# Fitting an antibody to the strands of an Enterococcus DUF1450 protein

The site on this DUF1450 domain-containing protein from Enterococcus posed a mixed chemical problem. Its strands and loops placed hydrophobic side chains beside acidic ones, so a binder had to cover greasy surface without stranding polar groups away from water.

Target sequence: MKPLIEFCEQNLSRQGNILLEDEELKEKADFLITSCLSMCELCGQKLFVMVEGEVIIADTTAELLEKVKSAIREWDEF

Starting antibody Fv: VH: QVQLVQSGAEVKKPGASVKVSCKASGYTFTKFAIHWVRQAPGQGLEWMGYIYPEKGDTKYNEKFKGKATMTSDTSASTAYMELSSLRSDDTAVYYCARGTYLHPSTFYVWGQGTTVTVSS VL: DIVMTQSPSTLSASVGDRVTITCKASQSIGNNLAWYQQKPGKAPKLLISDQHKFLSGVPSRFSGSGSGTEFTLTISSLQPDDFATYFCQQDYSDPLTFGQGTKLEIK

The predicted pose of the binder on its target:
């Protein structure tokens, strides 16, 4: 199975759709979007996703995208 | 590839034991519990318990206490389940499974299953 | 133990039909329910949970609803690939329990 990227729906609304529309991520990963609100403190201050259990945090969507791409490329080499 | 690969089919006589392996790859083994689920022929799914490999913490469905023993080897990224004192009604397919980070008990990744047949 | 009861046990339908499978819990489980699809000789596959909005690889014709004790899985327009057995599962409390399954057959 491809590595799974998990999104909190509320945080995703602040990211926009850039990660979901990225062609490399769509090819190399699967996406799960959930209505998990238990991360409200982090959701209000930072952008984040989880890649197979690794929490990736950024201040901007562009930074988040590059961090997630870097992590996904390591899975390819794995 | 995120995957769980299980050991091959086993044929055993009543009273024997069997140890099924579940090798994880493509993710950090210690971040997720490995659950065991059985399916007897023509039957539904039955949760047996889990192991968290980081500390070796286990939880068993009370029905399988004394029957099943779950262990792991972190250096091999492998979980094990041993069934003791096998009876014919232990004949089933045994799956290992893993959840997601946000939903640890919602099984997203499954092994291919290991058929254990117990017959005279 | 929380008993999960599915209905019907077998459902016959044609391609293009809208089908609904029901799962009842013996006590309230909030929205802690997941649905799995299983084809013969294969491991179960996670379809949806009431906590999920989207999962890659699951066709949009699958939807789940319900809370508390009564839940439904709906397939809005049945496709040939959807003939399988479906299980619900609660993750509210240990032991985790599954429904007995609903076999969806071609009419």
């Amino acid at each position: 199975m491809k590595p799974l990227i998990e999104f909190c729906e509320q945080n995703l609304s602040r990211q926009g759709n850039i990660l979901l529309e990225d062609e490399e991520l769509k090819e190399k990963a699967d996406f799960l979007i959930t209505s998990c609100l238990s991360m409200c403190e982090l959701c209000g201050q930072k952008l984040f996703v989880m890649v197979e259990g690794e929490v990736i945090i950024a201040d901007t969507t562009a930074e988040l995208l590059e961090k997630v791409k870097s992590a996904i490329r390591e899975w390819d080499e794995f | 590839q995120v995957q769980l690969v299980q050991s091959g089919a086993e044929v055993k006589k009543p009273g024997a034991s069997v140890k099924v392996s579940c090798k994880a790859s493509g993710y950090t083994f210690t971040k997720f519990a490995i659950h065991w689920v059985r399916q007897a022929p023509g039957q539904g799914l039955e949760w047996m318990g889990y192991i968290y490999p980081e500390k070796g913490d286990t939880k068993y469905n009370e029905k399988f206490k004394g029957k099943a023993t779950m262990t792991s080897d972190t250096s091999a990224s492998t979980a094990y389940m041993e069934l003791s004192s096998l009876r014919s009604d232990d004949t089933a397919v045994y799956y290992c499974a893993r959840g997601t980070y946000l939903h640890p008990s919602t099984f997203y990744v499954w092994g291919q299953g290991t058929t254990v047949t117990v017959s005279s | 133990d929380i008993v999960m009861t599915q209905s019907p046990s077998t459902l016959s339908a044609s391609v293009g039909d809208r089908v609904t499978i029901t799962c009842k819990a013996s006590q309230s489980i909030g929205n802690n329910l997941a649905w799995y699809q299983q084809k013969p000789g294969k491991a179960p596959k996670l379809l949806i949970s009431d906590q999920h909005k989207f999962l890659s690889g699951v066709p949009s014709r699958f939807s789940g609803s319900g809370s508390g004790t009564e839940f439904t899985l709906t397939i809005s327009s049945l496709q040939p690939d959807d003939f399988a057995t479906y299980f619900c599962q609660q993750d509210y409390s240990d032991p985790l329990t599954f429904g007995q399954g609903t076999k969806l057959e071609i009419k």

Every structure here, and every gain, loss or lack of change in binding, was a computational estimate rather than a measurement. Each mutant was made from, and compared with, the best design so far, called the reference. Numbering ran sequentially along each chain, without an antibody scheme.

## The heavy-chain loops over the strands

The first mutation was heavy-chain T100W, in CDR-H3, where threonine rested against target Leu4 and Leu32 and hydrogen-bonded to Glu6. It was predicted to weaken binding greatly. No reliable pose emerged, so there were no new contacts to interpret. The indole was probably too large for a space that suited a small, polar side chain.

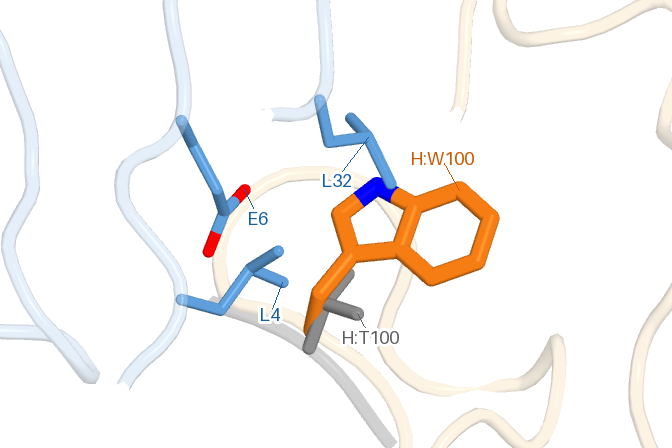
Heavy-chain T100W with target Leu4, Glu6 and Leu32, showing the old side chain in gray, the new in orange and the target in blue. Throughout, dashed lines are the polar contacts of just the one model drawn; a bond that most other predictions lack is treated as absent in the text.

Heavy-chain F32Y added a hydroxyl to a CDR-H1 ring lying against target Glu52 and Gly53. In the model, this seemed to hurt binding. Tyrosine kept the packing and hydrogen-bonded to the backbone of both residues, so the contacts alone did not explain the loss. Perhaps the new bonds failed to repay the cost of taking the hydroxyl out of water.

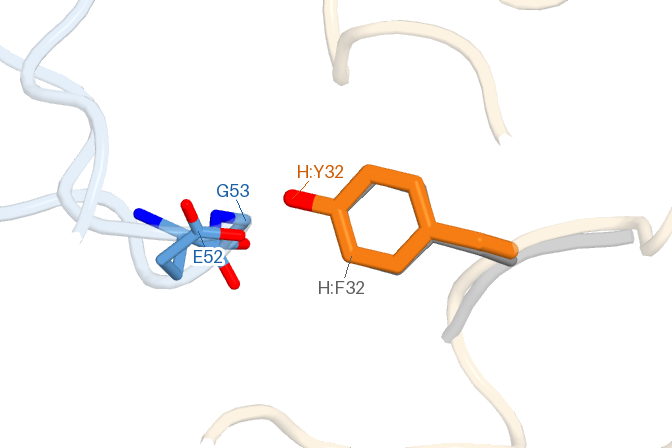
Heavy-chain F32Y with target Glu52 and Gly53.

Heavy-chain L102K replaced a CDR-H3 leucine that touched target Glu6, Thr34, Cys36 and Met50. The prediction classed it as affinity-reducing. Lysine kept the backbone bond to target Glu6, reached Leu37, and bonded to Ser38 and the Cys36 backbone. However, it left target Met50, while heavy-chain Thr100 and His103 lost their hydrogen bonds. The new polar contacts apparently could not replace leucine's hydrophobic fit.

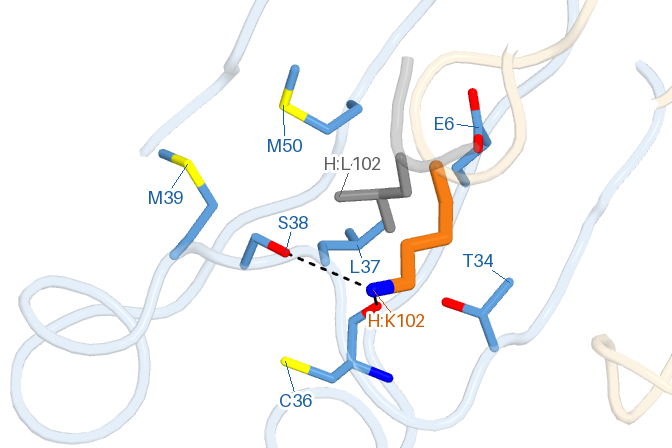
Heavy-chain L102K with target residues including Glu6, Cys36, Ser38 and Met50.

## CDR-L2 and the heavy-chain contacts

Light-chain L55V and S56E came together in CDR-L2. Leucine had touched target Leu32, while serine met Asp30 and hydrogen-bonded to the Phe31 backbone. This form was predicted to grip the target less tightly. Valine took over the backbone pairing with target Phe31, glutamate lay against Lys26 and Phe31, and light-chain Phe54 lost its backbone bond to target Ile33. The strand pairing seemed to have shifted, though neither mutation could be blamed alone.

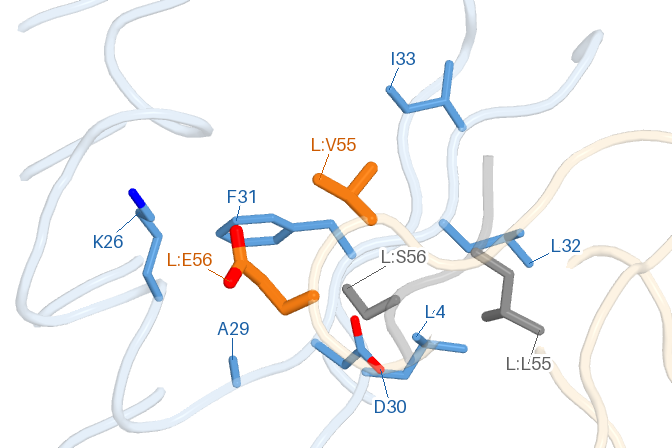
Light-chain L55V and S56E with target residues including Lys26, Phe31, Leu32 and Ile33.

Heavy-chain Y27F, at a CDR-H1 tyrosine touching target Trp75, was combined with heavy-chain L102K, at the leucine covering target Met50. Modeling suggested that the binder lost affinity. Phenylalanine only grazed target Glu52 and Trp75, and lysine again abandoned Met50 and bonded to Ser38. Since L102K had been unfavorable alone, it was the likelier cause.

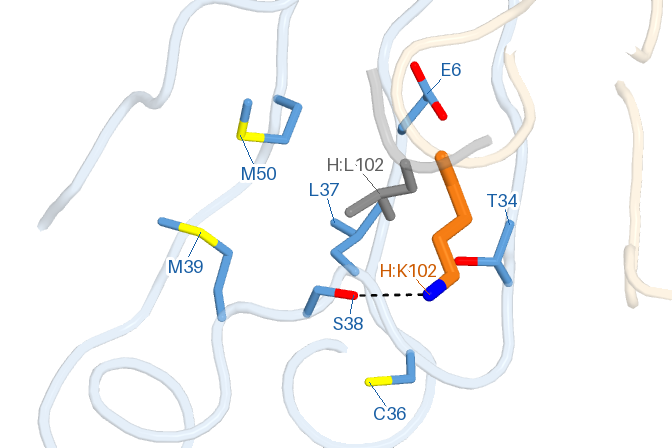
Heavy-chain L102K with target residues including Cys36, Leu37, Ser38 and Met50.

Light-chain Q51E put a charge on a CDR-L2 residue whose backbone bonded to target Thr34 and Ser35. It seemed to leave predicted affinity intact. Glutamate kept the same bonds, presumably because main-chain contacts depended little on the side chain.

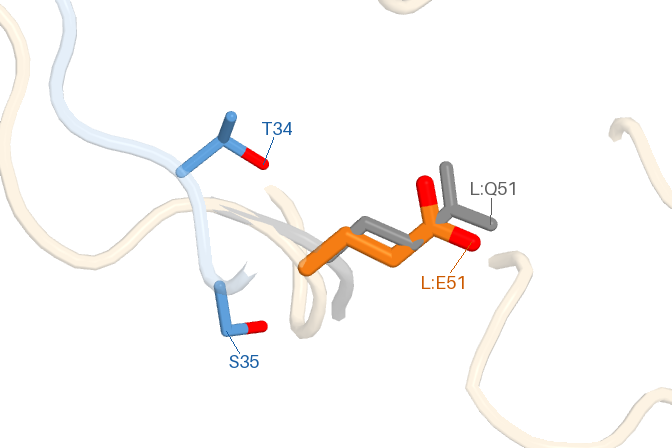
Light-chain Q51E with target Thr34 and Ser35.

Heavy-chain Y27F, beside target Trp75, was next paired with heavy-chain Y108W, at a CDR-H3 tyrosine that covered target Met1 and Leu4 and bonded to Asp30. Together they left computed binding about unchanged. Phenylalanine again made scant contact, while tryptophan touched all the tyrosine's partners without the hydrogen bond. Neither hydroxyl appeared essential, and the starting design remained the reference.

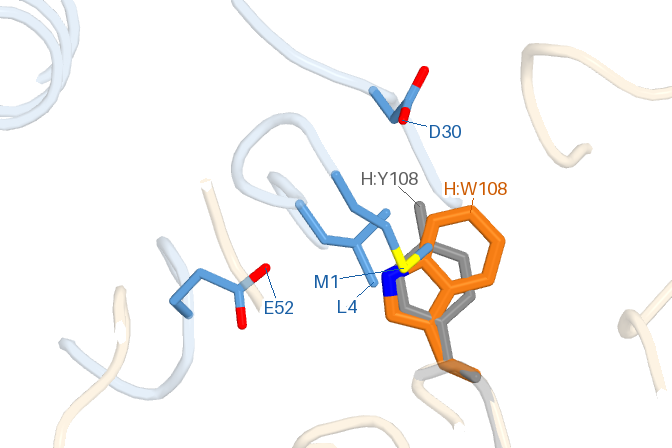
Heavy-chain Y108W with target Met1, Leu4, Asp30 and Glu52.

Light-chain K53S shortened a CDR-L2 lysine that lay against target Glu9 and Ile33 and paired with the Ile33 backbone. In the model, this seemed to help binding, and the mutant became the reference. Serine only brushed target Ile33, so the contacts did not explain the gain. One possibility was that a long, flexible lysine had been costly to confine there.

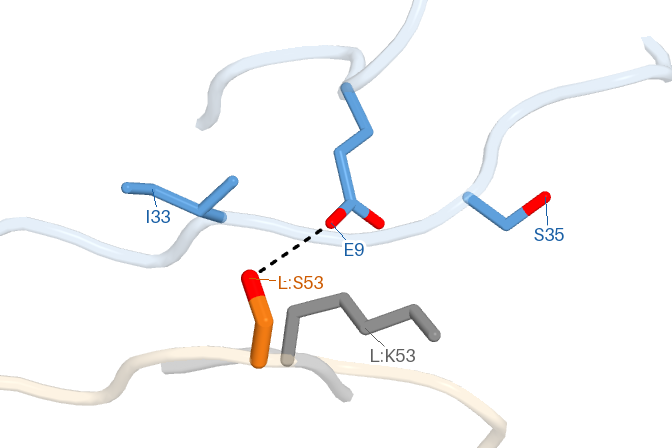
Light-chain K53S with target Glu9, Ile33 and Ser35.

## Around target Glu54, Thr34 and the amino terminus

Heavy-chain T28R and H103N changed a CDR-H1 threonine that scarcely reached target Glu54 and a CDR-H3 histidine that touched and hydrogen-bonded to target Thr34. The pair was classed as affinity-enhancing in the prediction, and both joined light-chain K53S in the reference. Arginine formed a salt bridge with target Glu54, asparagine kept the Thr34 bond, and heavy-chain Tyr27 gained contact with target Glu52. Charge pairing or the smaller polar side chain might have helped, but neither mutation was tested alone.

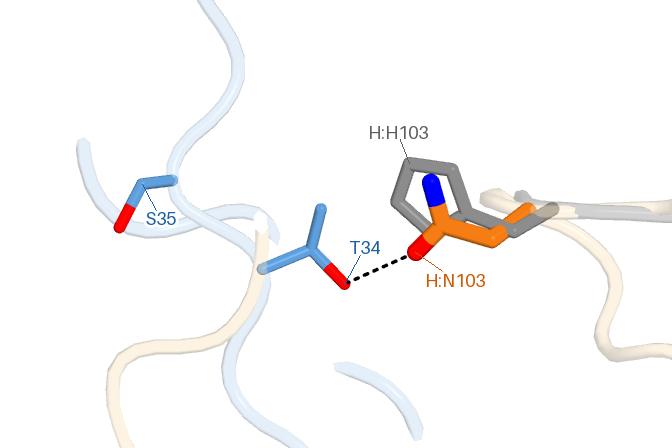
Heavy-chain H103N with target Thr34 and Ser35.

Heavy-chain Y101E replaced a CDR-H3 ring spread across target Met50, Gly53 and Val55. This form was expected to hold the target less tightly. Glutamate kept the backbone bond to target Glu6 but no longer reached Val55. A carboxylate was probably a poor cover for a hydrophobic patch with acidic neighbors.

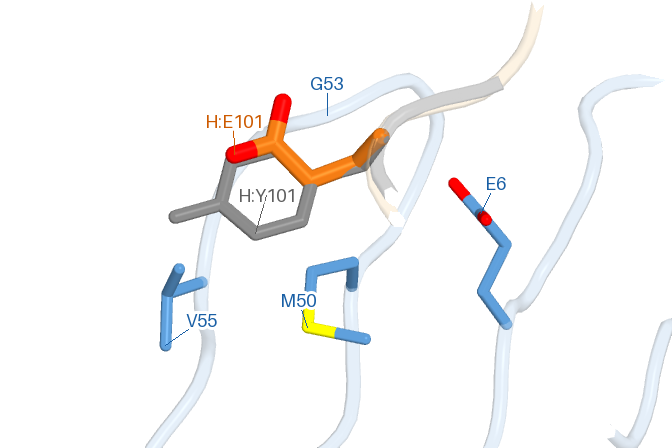
Heavy-chain Y101E with target Glu6, Met50, Gly53 and Val55.

Heavy-chain Y108R and light-chain L55F altered the tyrosine beside target Met1, Leu4 and Asp30 and the leucine on target Leu32. Modeling suggested that the binder retained its affinity, and neither was kept. Both positions preserved their packing, and arginine added salt bridges to target Asp30 and Glu52 and a bond to the Lys2 backbone. These gains may have been offset as heavy-chain Val2 and Tyr27 lost packing against target Met1 and Glu52, respectively.

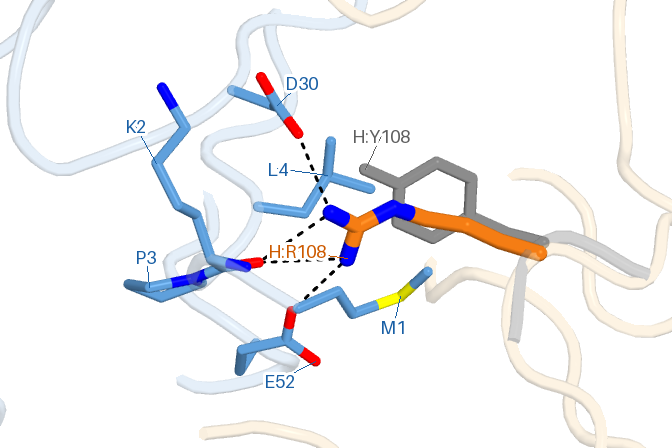
Heavy-chain Y108R with target residues including Met1, Lys2, Asp30 and Glu52.

Heavy-chain N103K replaced the asparagine bonded to target Thr34. It seemed to leave computed affinity intact, and the reference kept asparagine. Lysine made only glancing contact with target Glu6 and Thr34, suggesting that the hydrogen bond contributed little.

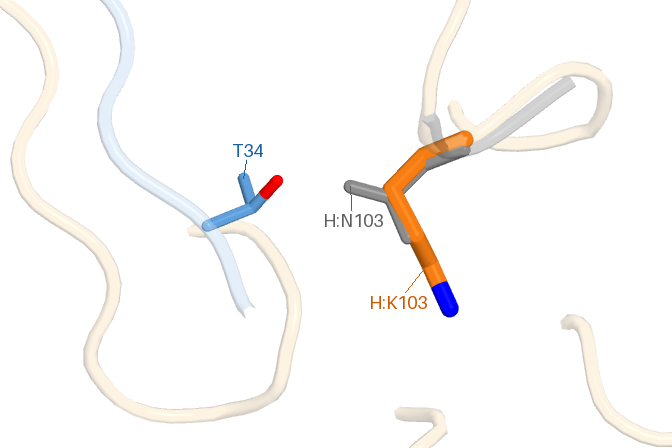
Heavy-chain N103K with target Thr34.

Heavy-chain R28K changed the arginine paired with target Glu54, while light-chain F54Y changed a CDR-L2 ring on target Phe31 and Ile33. The pair left predicted binding about the same and was not carried forward. Tyrosine preserved the packing and backbone bond, but lysine hardly reached target Glu54. That cast doubt on the salt bridge as the source of the earlier gain.

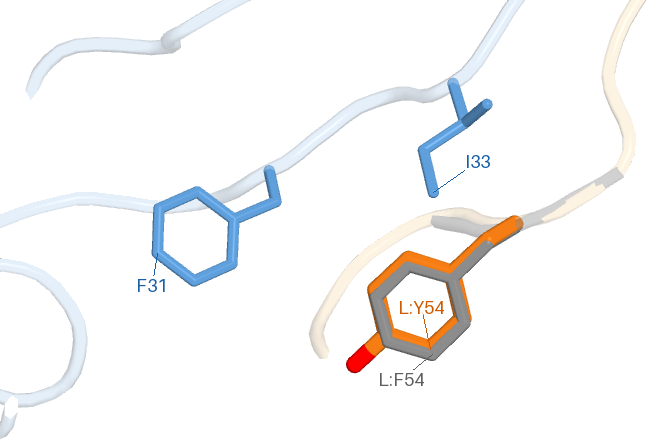
Light-chain F54Y with target Phe31 and Ile33.

## The target's Glu52 loop and Ser35 region

Heavy-chain K31N removed a CDR-H1 lysine that formed a salt bridge with target Glu54. It appeared to help binding in the model and entered the reference. Asparagine hydrogen-bonded to target Glu54 and to the Glu52 backbone. With heavy-chain Arg28 already supplying a positive charge, a short amide may have fitted this loop better than another cation.

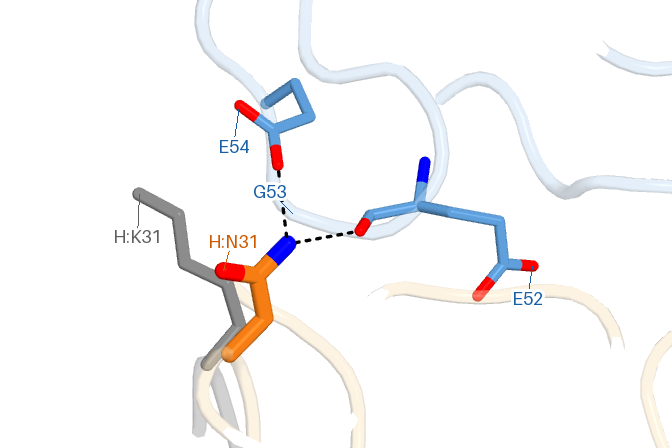
Heavy-chain K31N with target Glu52, Gly53 and Glu54.

Heavy-chain F32K exchanged the ring on target Glu52 and Gly53 for a flexible cation. The prediction classed it as strongly affinity-reducing. Lysine bonded to the target Glu52 backbone but lost the packing, while heavy-chain Asn31 and Gly26 lost their bonds to target Glu52 and Trp75, respectively. Together with F32Y, this suggested that the position needed a wholly nonpolar ring.

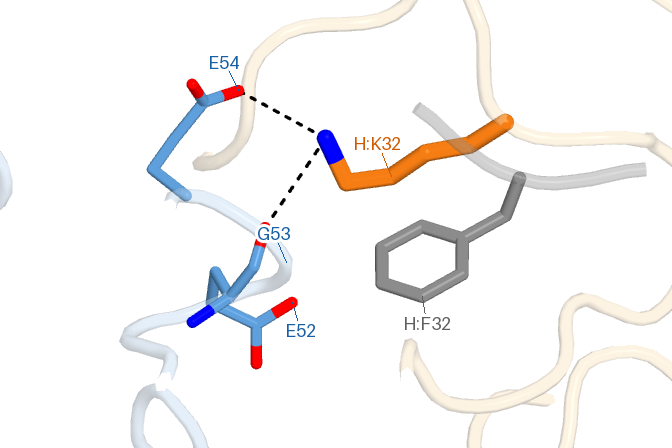
Heavy-chain F32K with target Glu52, Gly53 and Glu54.

Light-chain Q51G removed the side chain from a residue whose backbone paired with target Ser35. This form was predicted to grip about as tightly, and the reference stood. Glycine made no lasting target contact, and heavy-chain Asn103 lost its bond to target Thr34. Even the backbone contact here therefore seemed dispensable.

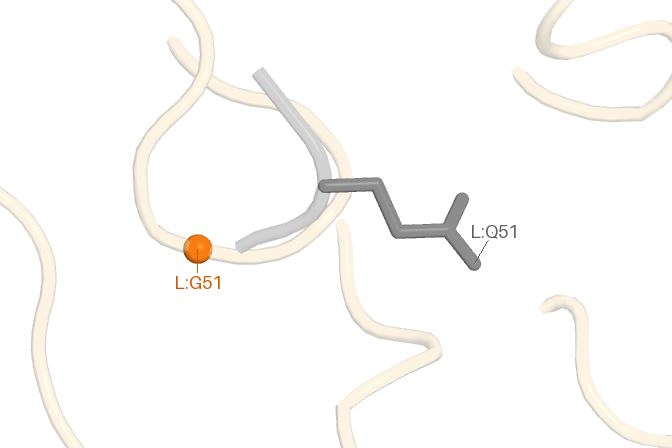
Light-chain Q51G, with the old binder laid onto the new pose and no target residue near enough to draw.

Heavy-chain R98Y replaced the CDR-H3 arginine that formed a salt bridge with target Glu52. Modeling suggested a large loss of affinity. Tyrosine still hydrogen-bonded to target Glu52, and heavy-chain Val2 and Tyr27 found new packing, but several other contacts disappeared. A neutral hydroxyl probably could not substitute for a positive charge beside this carboxylate.

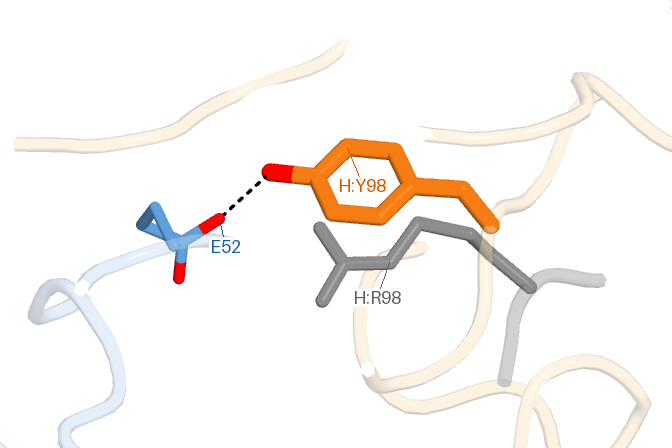
Heavy-chain R98Y with target Glu52.

Light-chain H52R changed a CDR-L2 histidine resting on target Leu32 and Thr34. It seemed to leave modeled affinity intact and was not adopted. Arginine only skimmed target Glu9 and Ser35, and heavy-chain Asn103 again lost its hydrogen bond. The histidine's packing apparently mattered little.

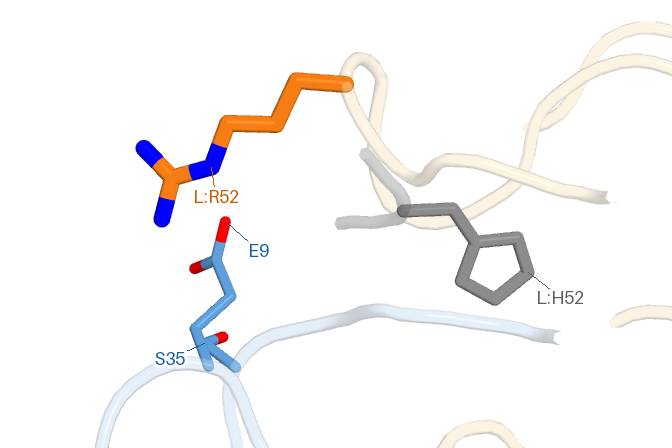
Light-chain H52R with target Glu9 and Ser35.

## The whole interface

The best design carried light-chain K53S and heavy-chain T28R, K31N and H103N. It was predicted to bind far better than the start. Its interface was modeled with confidence, and in that model light-chain Ser53 did pair with the backbone of target Ile33.

Best design: VH: QVQLVQSGAEVKKPGASVKVSCKASGYRFTNFAIHWVRQAPGQGLEWMGYIYPEKGDTKYNEKFKGKATMTSDTSASTAYMELSSLRSDDTAVYYCARGTYLNPSTFYVWGQGTTVTVSS VL: DIVMTQSPSTLSASVGDRVTITCKASQSIGNNLAWYQQKPGKAPKLLISDQHSFLSGVPSRFSGSGSGTEFTLTISSLQPDDFATYFCQQDYSDPLTFGQGTKLEIK

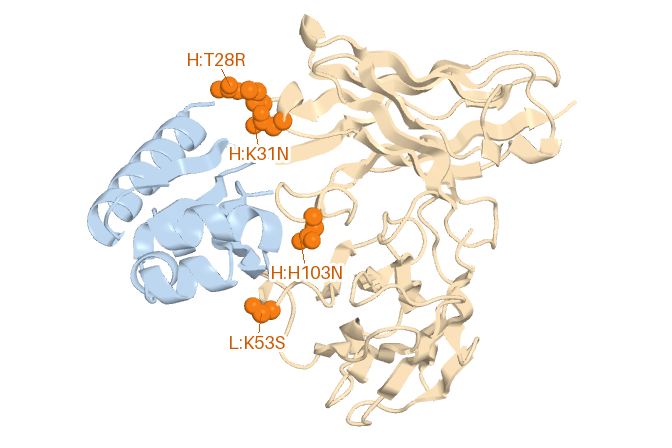
The whole complex, with the target in pale blue, the binder in pale orange and side chains differing from the start as orange spheres.

The predictions favored an interface carried by CDR-H3 and heavy-chain Phe32. Heavy-chain position 98 called for a cation against target Glu52, and position 100 for a small hydrogen-bonding side chain near target Glu6. Heavy-chain Tyr101 and Leu102 supplied hydrophobic cover around target Met50. In CDR-H1, the preference was for a plain aromatic ring at position 32 and a short amide at 31. Heavy-chain Arg28 and Asn103 were favored as a pair, although each position tolerated lysine.

On the light chain, the predictions favored backbone pairing with target Phe31 and Ile33, made by light-chain Ser53, Phe54 and Ser56, with serine preferred over lysine at 53. Light-chain positions 51 and 52 were permissive, and heavy-chain position 108 accepted other large side chains.

The changes to avoid, by these predictions, were bulk at heavy-chain position 100, charge at 101 or 102, added polarity at 32, loss of the cation at 98, and disturbance of the CDR-L2 pairing. Extra hydrogen bonds or salt bridges did not reliably raise computed affinity, especially when they came at the expense of existing packing.